The target is superoxide dismutase [Cu-Zn] from Bartonella, and the binder is a nanobody.

Target sequence: MKRCMSVLALSLPLTAFALSPAAFAASGEKTSSQSPQSLSVEIYRATENGLGHQMGNVTITESPYGLVFTPDLKELKPGLYGFHVHTNPDCGLISRNGKFEIAGRAGGHLDPKETNQHSTPWDDNGHLGDLPPLYVDENGNATLPVLAPKLKKLSDVRGHSLMVHAGHDNYSDHPEPFGGGGARFGCGVIR

Starting nanobody sequence: EVQLAESGGGLVEPGGSLRLSCAASGRISDINQLGWGRQAPGKQRELVATINSEGIANYVDSVKGRFTISRDNAKNTVYLQMNSLKPEDTAVYYCNAFRLAFGTLEPVSWGQGTQVTVSS

The two are predicted to dock like this:
């Protein structure tokens, strides 16, 4: 007759599995779109007191046709606003000729070739930083993307600043310099 | 029209401190900011600092961290606390009134000045 001896000396090599697969599965963050193919630039109101409140963001992405700047800015008056990459990653005031200039530490439009000319975004003889103007709709929102065909990679704009001007941009230094954009209204550092 | 009267200048050794005062009177409500400028011998007048009625200040780089501007609205008085003074800070210091025009703070009124001398 049998004595069934369950020799279940299965002491448990399996408990060593304590490495929860969930701990590794928690790293499924790789699907996030933190792709190096985009930059988000926070745009702040440029004031006589330095940067004020945040106006929103501009997202910069690469495309086969150049960099695309997609604004998400709010509470602006309807119209066209001059929009440029400026040389320095600093939106502070600068002292010049006995005056403080709002967002003056940003410097001029990005112009590494020293063309010294404001022009269309597709003219190689104009500032590299000259962009199409931003459109602000009747609800005070800027959401329409613009394309800058002379800027090819995000690295072309990283370490500079992004400027929204109070006036428009006619792509010319006439009748007023720099397209007639005038005063610096919004500024953000491109990190 | 704004009248500005500076005081508190003097002679100080390098590393020392000095506090300037500026009494403002007249049509102060027409002014965006008050502040200080200076003119060293043989140099152009330069801005030093500004302050608005809410106490928000701007400084030029050469004085940042060493100078502090403050304002007493009840007395219409602006102060410049100058610490860690250097021979390069030797100048006539002017109190200024500033107006915002076309994206710049422009000085539109200033006082007679007070001499600050930092002797080596």
């Amino acid at each position: 007759m049998k004595r069934c001896m369950s020799v279940l000396a299965l002491s448990l090599p399996l408990t060593a599995f304590a490495l929860s697969p969930a701990a590794f599965a928690a790293s499924g963050e790789k699907t996030s779109s933190q792709s190096p193919q985009s930059l988000s630039v926070e745009i702040y109101r440029a004031t006589e007191n330095g940067l004020g409140h945040q106006m929103g963001n501009v997202t910069i992405t690469e495309s086969p046709y150049g960099l695309v700047f997609t604004p998400d800015l709010k509470e602006l008056k309807p119209g066209l606003y001059g929009f440029h990459v400026h040389t320095n990653p600093d939106c502070g005031l600068i002292s010049r000729n006995g005056k403080f200039e709002i967002a003056g530490r940003a410097g001029g439009h990005l112009d590494p070739k020293e063309t010294n000319q404001h022009s269309t975004p597709w003219d190689d003889n104009g500032h590299l930083g000259d962009l199409p103007p931003l459109y602000v709709d009747e609800n005070g929102n800027a959401t329409l993307p613009v394309l800058a065909p002379k800027l090819k990679k995000l690295s072309d704009v990283r370490g500079h600043s992004l400027m929204v001007h109070a006036g428009h941009d006619n792509y010319s230094d006439h009748p007023e310099p720099f397209g007639g954009g005038g005063a610096r209204f919004g500024c953000g550092v491109i990190r | 029209e704004v009248q500005l009267a500076e005081s508190g200048g003097g002679l100080v050794e390098p590393g020392g401190s000095l506090r300037l005062s500026c009494a403002a009177s007249g049509r102060i409500s027409d002014i965006n900011q008050l502040g200080w400028g200076r003119q060293a011998p043989g140099k152009q007048r330069e801005l030093v600092a500004t302050i608005n009625s809410e106490g928000i200040a701007n400084y030029v780089d050469s004085v940042k961290g060493r100078f502090t501007i403050s304002r007493d609205n009840a007395k219409n008085t602006v102060y410049l606390q100058m610490n860690s003074l250097k021979p390069e800070d030797t100048a006539v210091y002017y109190c200024n009134a500033f107006r915002l025009a076309f994206g710049t703070l422009e000085p539109v009124s200033w006082g007679q000045g007070t001499q600050v001398t930092v002797s080596s």

Every structure and every binding effect described here is computed from structure-based models; nothing was measured at the bench.

The first design makes the substitution G103S in CDR3, the longest of the nanobody's binding loops. In the starting nanobody, which serves as the first reference, G103 has no side chain to offer, but its backbone forms a hydrogen bond with the backbone of the target's I102. If G103S were made, binding to the target would probably be compromised. The model doesn't settle on a trustworthy placement for S103, so the fate of that backbone bond is unclear. One possible reason is that even a small added side chain costs something in a tight spot. The starting nanobody stays the reference.

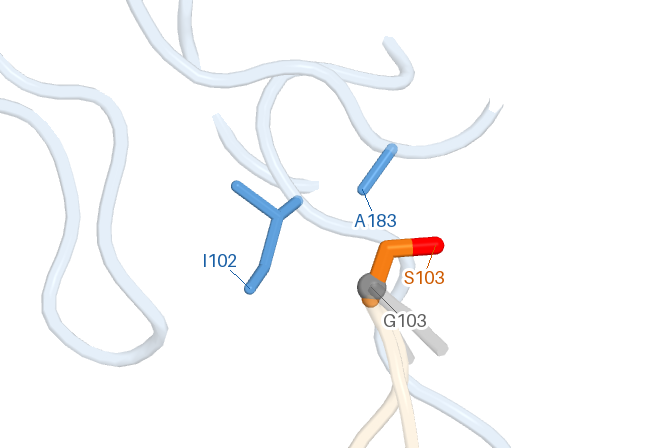
The G103S substitution, with the binder's old side chain in gray, the new one in orange, and the target's I102 and A183 in blue. Only one of the repeated predictions is pictured each time, with dashes for its possible hydrogen bonds; some don't hold up in repeat predictions, and the text doesn't count them.

Next comes E106D, also in CDR3. E106 lies against the target's K99 and forms a salt bridge with it, pairing a negative charge with a positive one. Aspartate carries the same charge on a side chain one carbon shorter. For the E106D mutant, binding to the target is predicted to be enhanced. D106 keeps both the packing and the salt bridge with K99, and elsewhere the binder's F102 now packs on the target's A183. Since K99 is served either way, the contacts don't say where the gain comes from. The design with D106 becomes the reference.

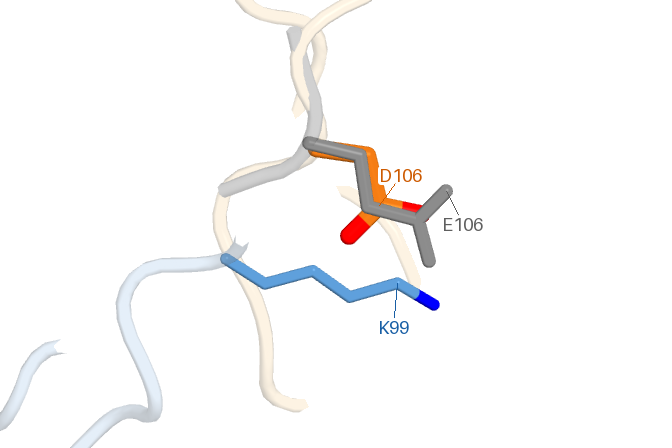
The E106D substitution, shown beside the target's K99.

The following design carries two CDR3 substitutions together, F102T and L105F. In the reference, F102 rests on the target's G182 and A183. L105 packs on E48 and F100, and its backbone pairs with that of F100. A note on F102T with L105F: predicted binding goes down, and by a lot. Neither new residue gets a reliable placement. Threonine is smaller and more polar than phenylalanine, while phenylalanine is bulkier than leucine, so either swap could upset the fit, and the pair can't be separated here. The reference is unchanged.

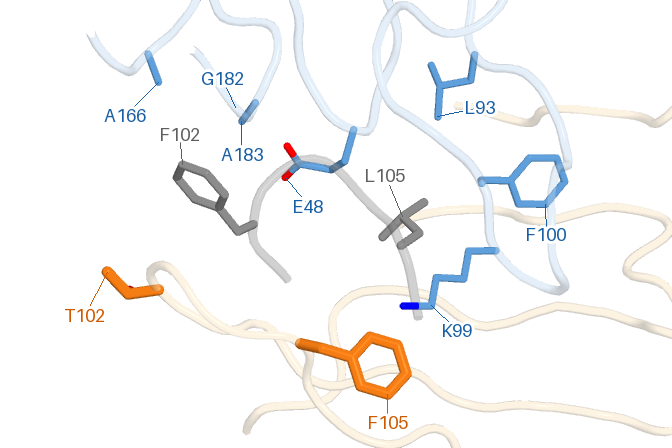
F102T and L105F laid onto the earlier design's pose, near the target's E48, F100, G182 and A183.

P107W changes the residue near the end of CDR3 where proline packs on the target's G98 and K99. This design, P107W against the target, is modelled as a large regression from the running best. W107 has no dependable position in the prediction. Tryptophan is far larger than proline, and the likely trouble is that there isn't room for it. P107 stays in the reference.

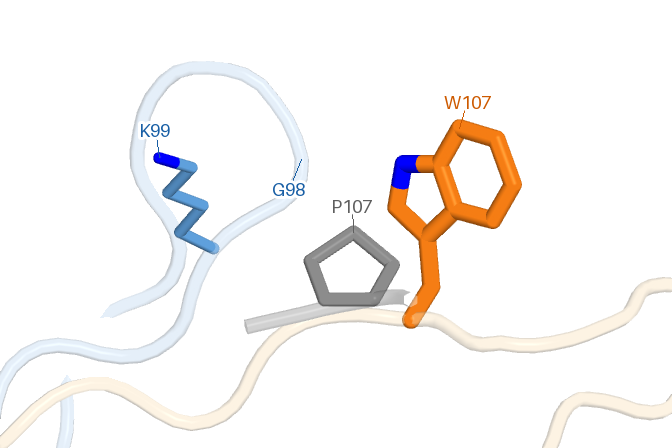
The P107W substitution, with the target's G98 and K99.

L105K returns to leucine 105, this time alone. The residue's nonpolar side chain sits against the target's E48 and F100, and its backbone hydrogen bonds to F100's backbone. If L105K were made, binding would be expected to suffer badly. The modelled lysine isn't placed with confidence. The probable reason is that it puts a positive charge where a greasy side chain had been lying against an aromatic ring. The reference keeps L105.

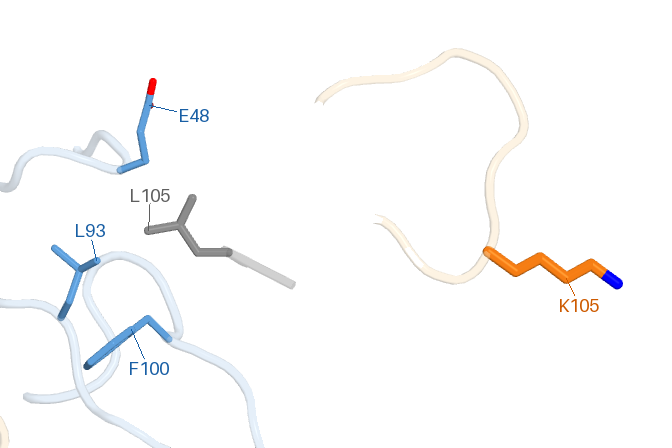
L105K laid onto the earlier design's pose, with the target's E48, L93 and F100.

Another design pairs L105I with D106Y. The first replaces the leucine that touches E48 and F100; the second replaces the aspartate that holds K99 through packing and a salt bridge. In the L105I, D106Y double mutant, predicted binding to the target is strongly diminished. Neither I105 nor Y106 has a contact pattern that can be trusted. Tyrosine has no negative charge to offer K99, which probably hurts, but how much isoleucine adds to the loss can't be told from this pair. Both residues revert in the reference.

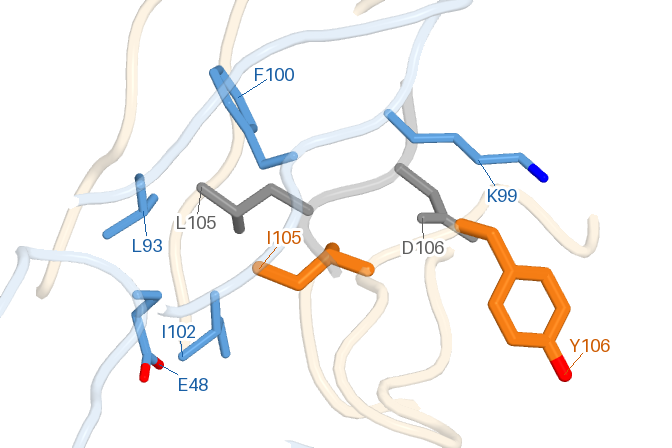
L105I and D106Y, near the target's E48, K99 and F100.

F102W and D106R come together next. F102 packs on the target's G182 and A183, and D106 again supplies the salt bridge to K99. Note on this pair: binding is predicted to drop sharply. The model commits to no position for W102 or R106. Arginine would set a positive charge near the positive K99, where repulsion is likely, though the larger W102 may share the blame. The reference is still the design with E106D alone.

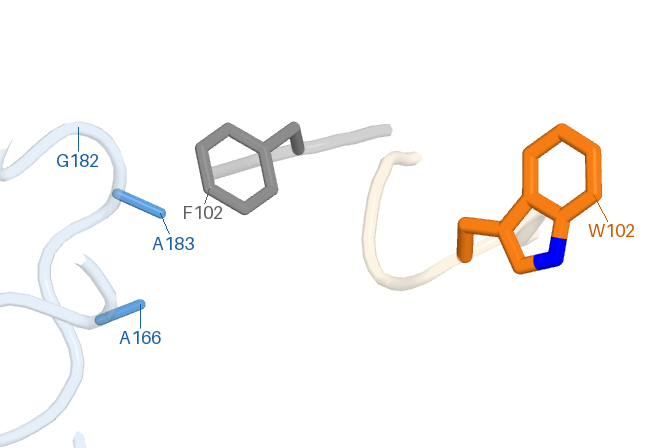
F102W and D106R laid onto the earlier design's pose, shown around the target's G182 and A183.

T104E swaps a small, neutral CDR3 residue for a longer, acidic one. T104 packs on two oppositely charged target residues, K99 and E101. T104E against the target comes out, in the computed ranking, far behind the running best. E104 is not confidently placed. It might have been drawn to K99, but it would also bring a negative charge close to E101, and that repulsion is a plausible cause. T104 remains.

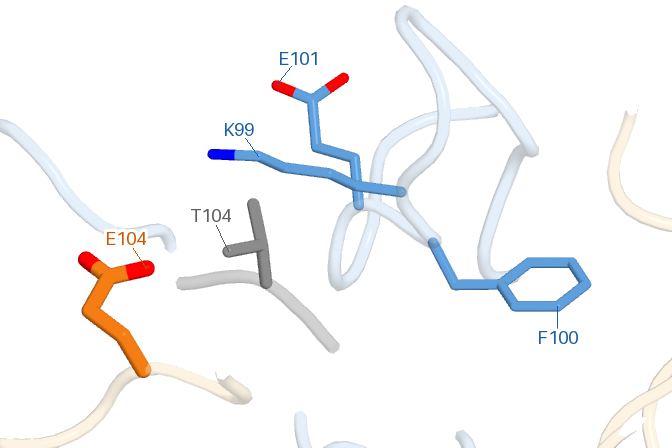
T104E laid onto the earlier design's pose, with the target's K99, F100 and E101.

N32W moves to CDR1. N32 sits at the edge of the interface, with only a glancing contact to the target's E48. If N32W were made, binding would probably be heavily compromised. No reliable contacts are predicted for W32. The old residue did little, so the loss is unlikely to come from a missing contact; the sheer size of tryptophan is the likelier problem. N32 stays.

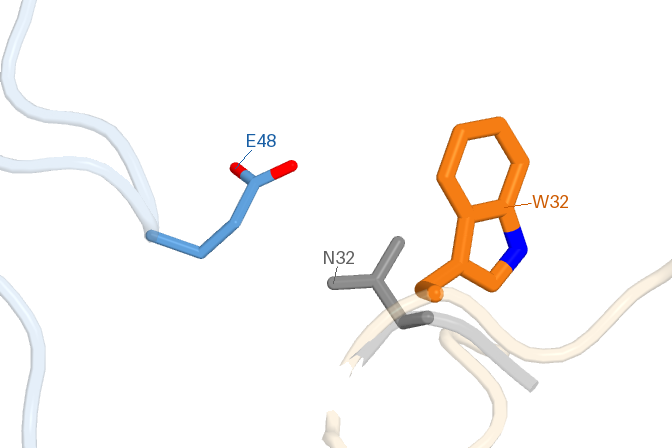
N32W laid onto the earlier design's pose, next to the target's E48.

N58A trims a CDR2 residue. The side chain of N58 hydrogen bonds to the backbone of the target's E48 and also packs on L93. In the N58A mutant, target binding is predicted to be greatly diminished. A58 has no confident placement. Alanine's side chain cannot form a hydrogen bond, which may be part of the cost. The reference keeps N58.

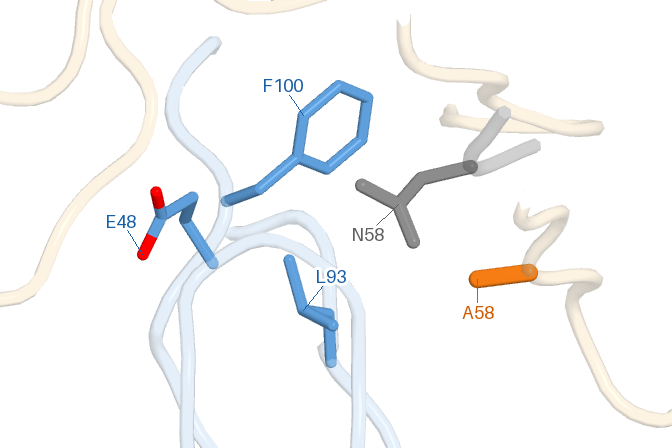
The N58A substitution, with the target's E48, L93 and F100.

T50M is also in CDR2, where T50 packs on the target's F100. A note on T50M: predicted binding goes up, by a large margin. M50 still packs on F100, now with a longer, more nonpolar side chain that probably suits the aromatic ring better. The gain comes even though N58 loses both its hydrogen bond to E48 and its packing on L93, so those contacts don't appear indispensable once M50 is present. The reference now carries T50M and E106D.

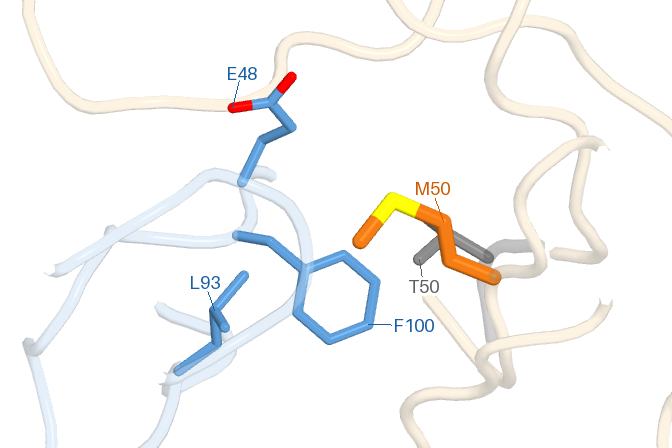
The T50M substitution, near the target's E48, L93 and F100.

G103S is then made again, on this new background. G103 still pairs its backbone with that of the target's I102. This time G103S against the target is predicted to show no real change from the running best. S103 keeps the backbone hydrogen bond, and the backbone of the binder's Y59 gains one to R105. Why serine is neutral here but unfavorable in the starting nanobody isn't clear from the contacts. The reference keeps glycine.

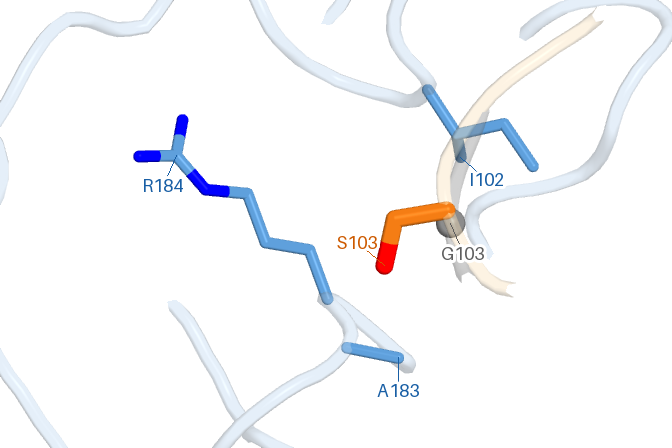
G103S on the newer background, with the target's I102, A183 and R184.

Two substitutions arrive together in the next design: N52S in CDR2 and F102L in CDR3. N52 hydrogen bonds to the target's N49, while F102 in this reference makes only slight contact with A183. If N52S and F102L were made, binding would probably be improved. S52 is left with little more than a brush against N49, but L102 packs on A183, and N58 regains its packing on L93. Leucine may simply settle better against the small alanine, though the pair alone doesn't prove it. Both changes enter the reference.

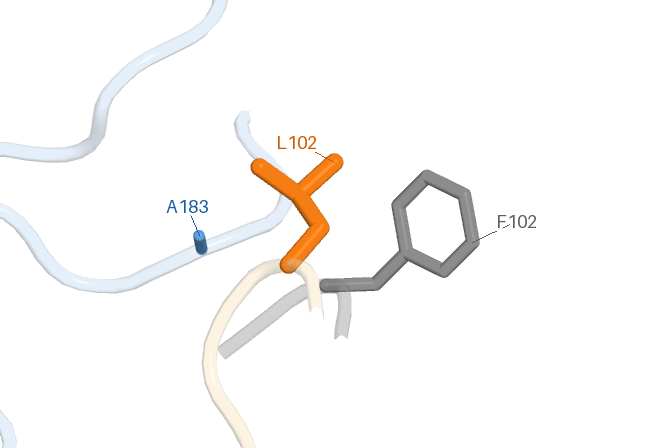
The F102L substitution, next to the target's A183.

S52N undoes half of that pair, leaving L102 in place. S52 barely reaches the target's N49. For the S52N mutant, target binding is predicted to be preserved. N52 recovers its hydrogen bond to N49, while N58 loses its packing on L93, and the two may roughly cancel. Because the design does about as well with either residue at 52, F102L probably accounts for most of the previous gain. The reference keeps S52.

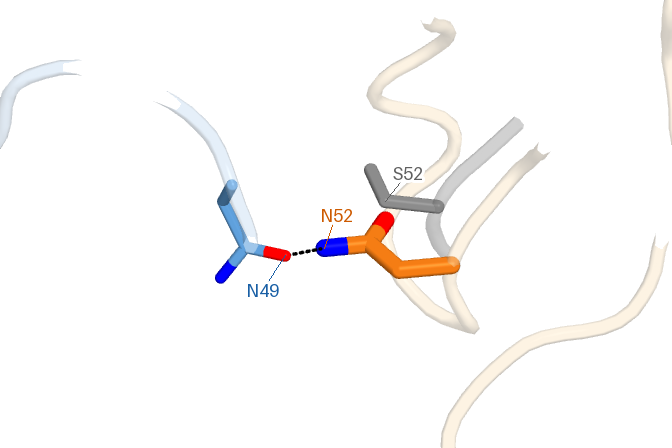
The S52N substitution, beside the target's N49.

G103D tests an acidic residue at 103, where glycine's backbone is bonded to that of the target's I102. Note on G103D: binding is predicted to go down. D103 keeps the backbone bond and even adds packing on A183, so the contact list doesn't explain the loss. A charged group pressed against a nonpolar alanine is one possible cost. Glycine stays.

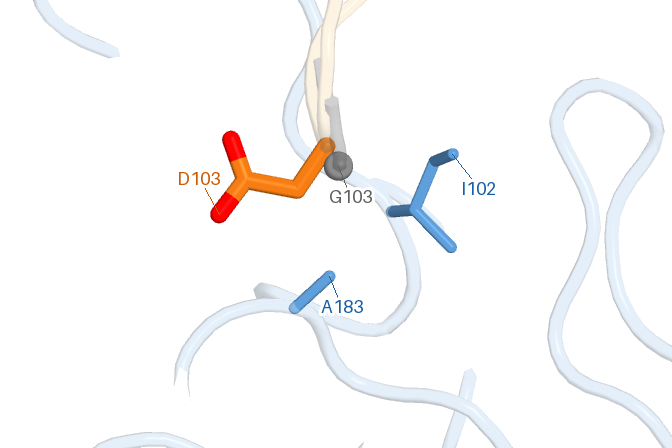
The G103D substitution, with the target's I102 and A183.

The best design overall is therefore the one carrying T50M, N52S, F102L and E106D, and it is predicted to bind far better than the starting nanobody.

Final nanobody sequence: EVQLAESGGGLVEPGGSLRLSCAASGRISDINQLGWGRQAPGKQRELVAMISSEGIANYVDSVKGRFTISRDNAKNTVYLQMNSLKPEDTAVYYCNAFRLALGTLDPVSWGQGTQVTVSS

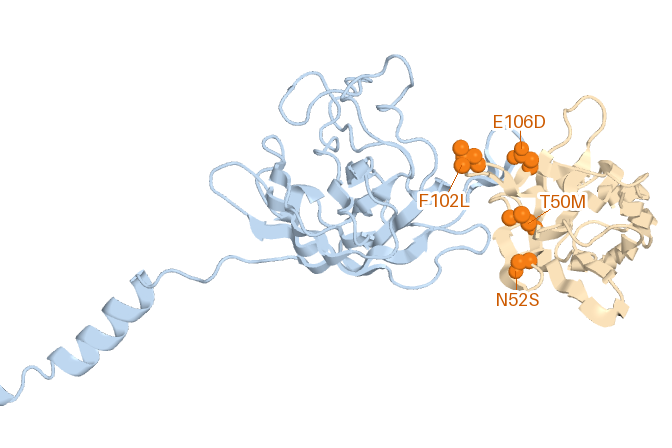
The whole final complex, with the target in pale blue, the binder in pale orange, and the side chains that differ from the start as orange spheres.

What the predictions favor on this target is a nanobody built around the strand residues K99, F100 and E101. F100 calls for nonpolar partners: methionine at 50 is favored over threonine, and leucine at 105 holds its place against every replacement tried. Only lysine was tried there alone, however, so the case against phenylalanine and isoleucine is weaker. K99 calls for a negative charge at 106, with aspartate favored over glutamate. Tyrosine and arginine appear there only in losing pairs, but both give up the salt bridge.

Near A183, leucine at 102 looks better than phenylalanine, and threonine and tryptophan are doubtful, having been tried only in combination. Position 103 does best with glycine; serine is tolerated in one background but not the other, and aspartate is disfavored. Threonine at 104 and proline at 107 are best left alone, since a longer acid at 104 and a bulky aromatic at 107 are both predicted to be costly.

In the other loops, asparagine at 58 is worth keeping even though its contacts shift between designs, and position 52 accepts serine or asparagine. Tryptophan at 32 is best avoided. The final model also shows Q33 bonded to E48 and N49, and D61 in a salt bridge with R105. Neither was varied, so their importance is an expectation from the contacts alone.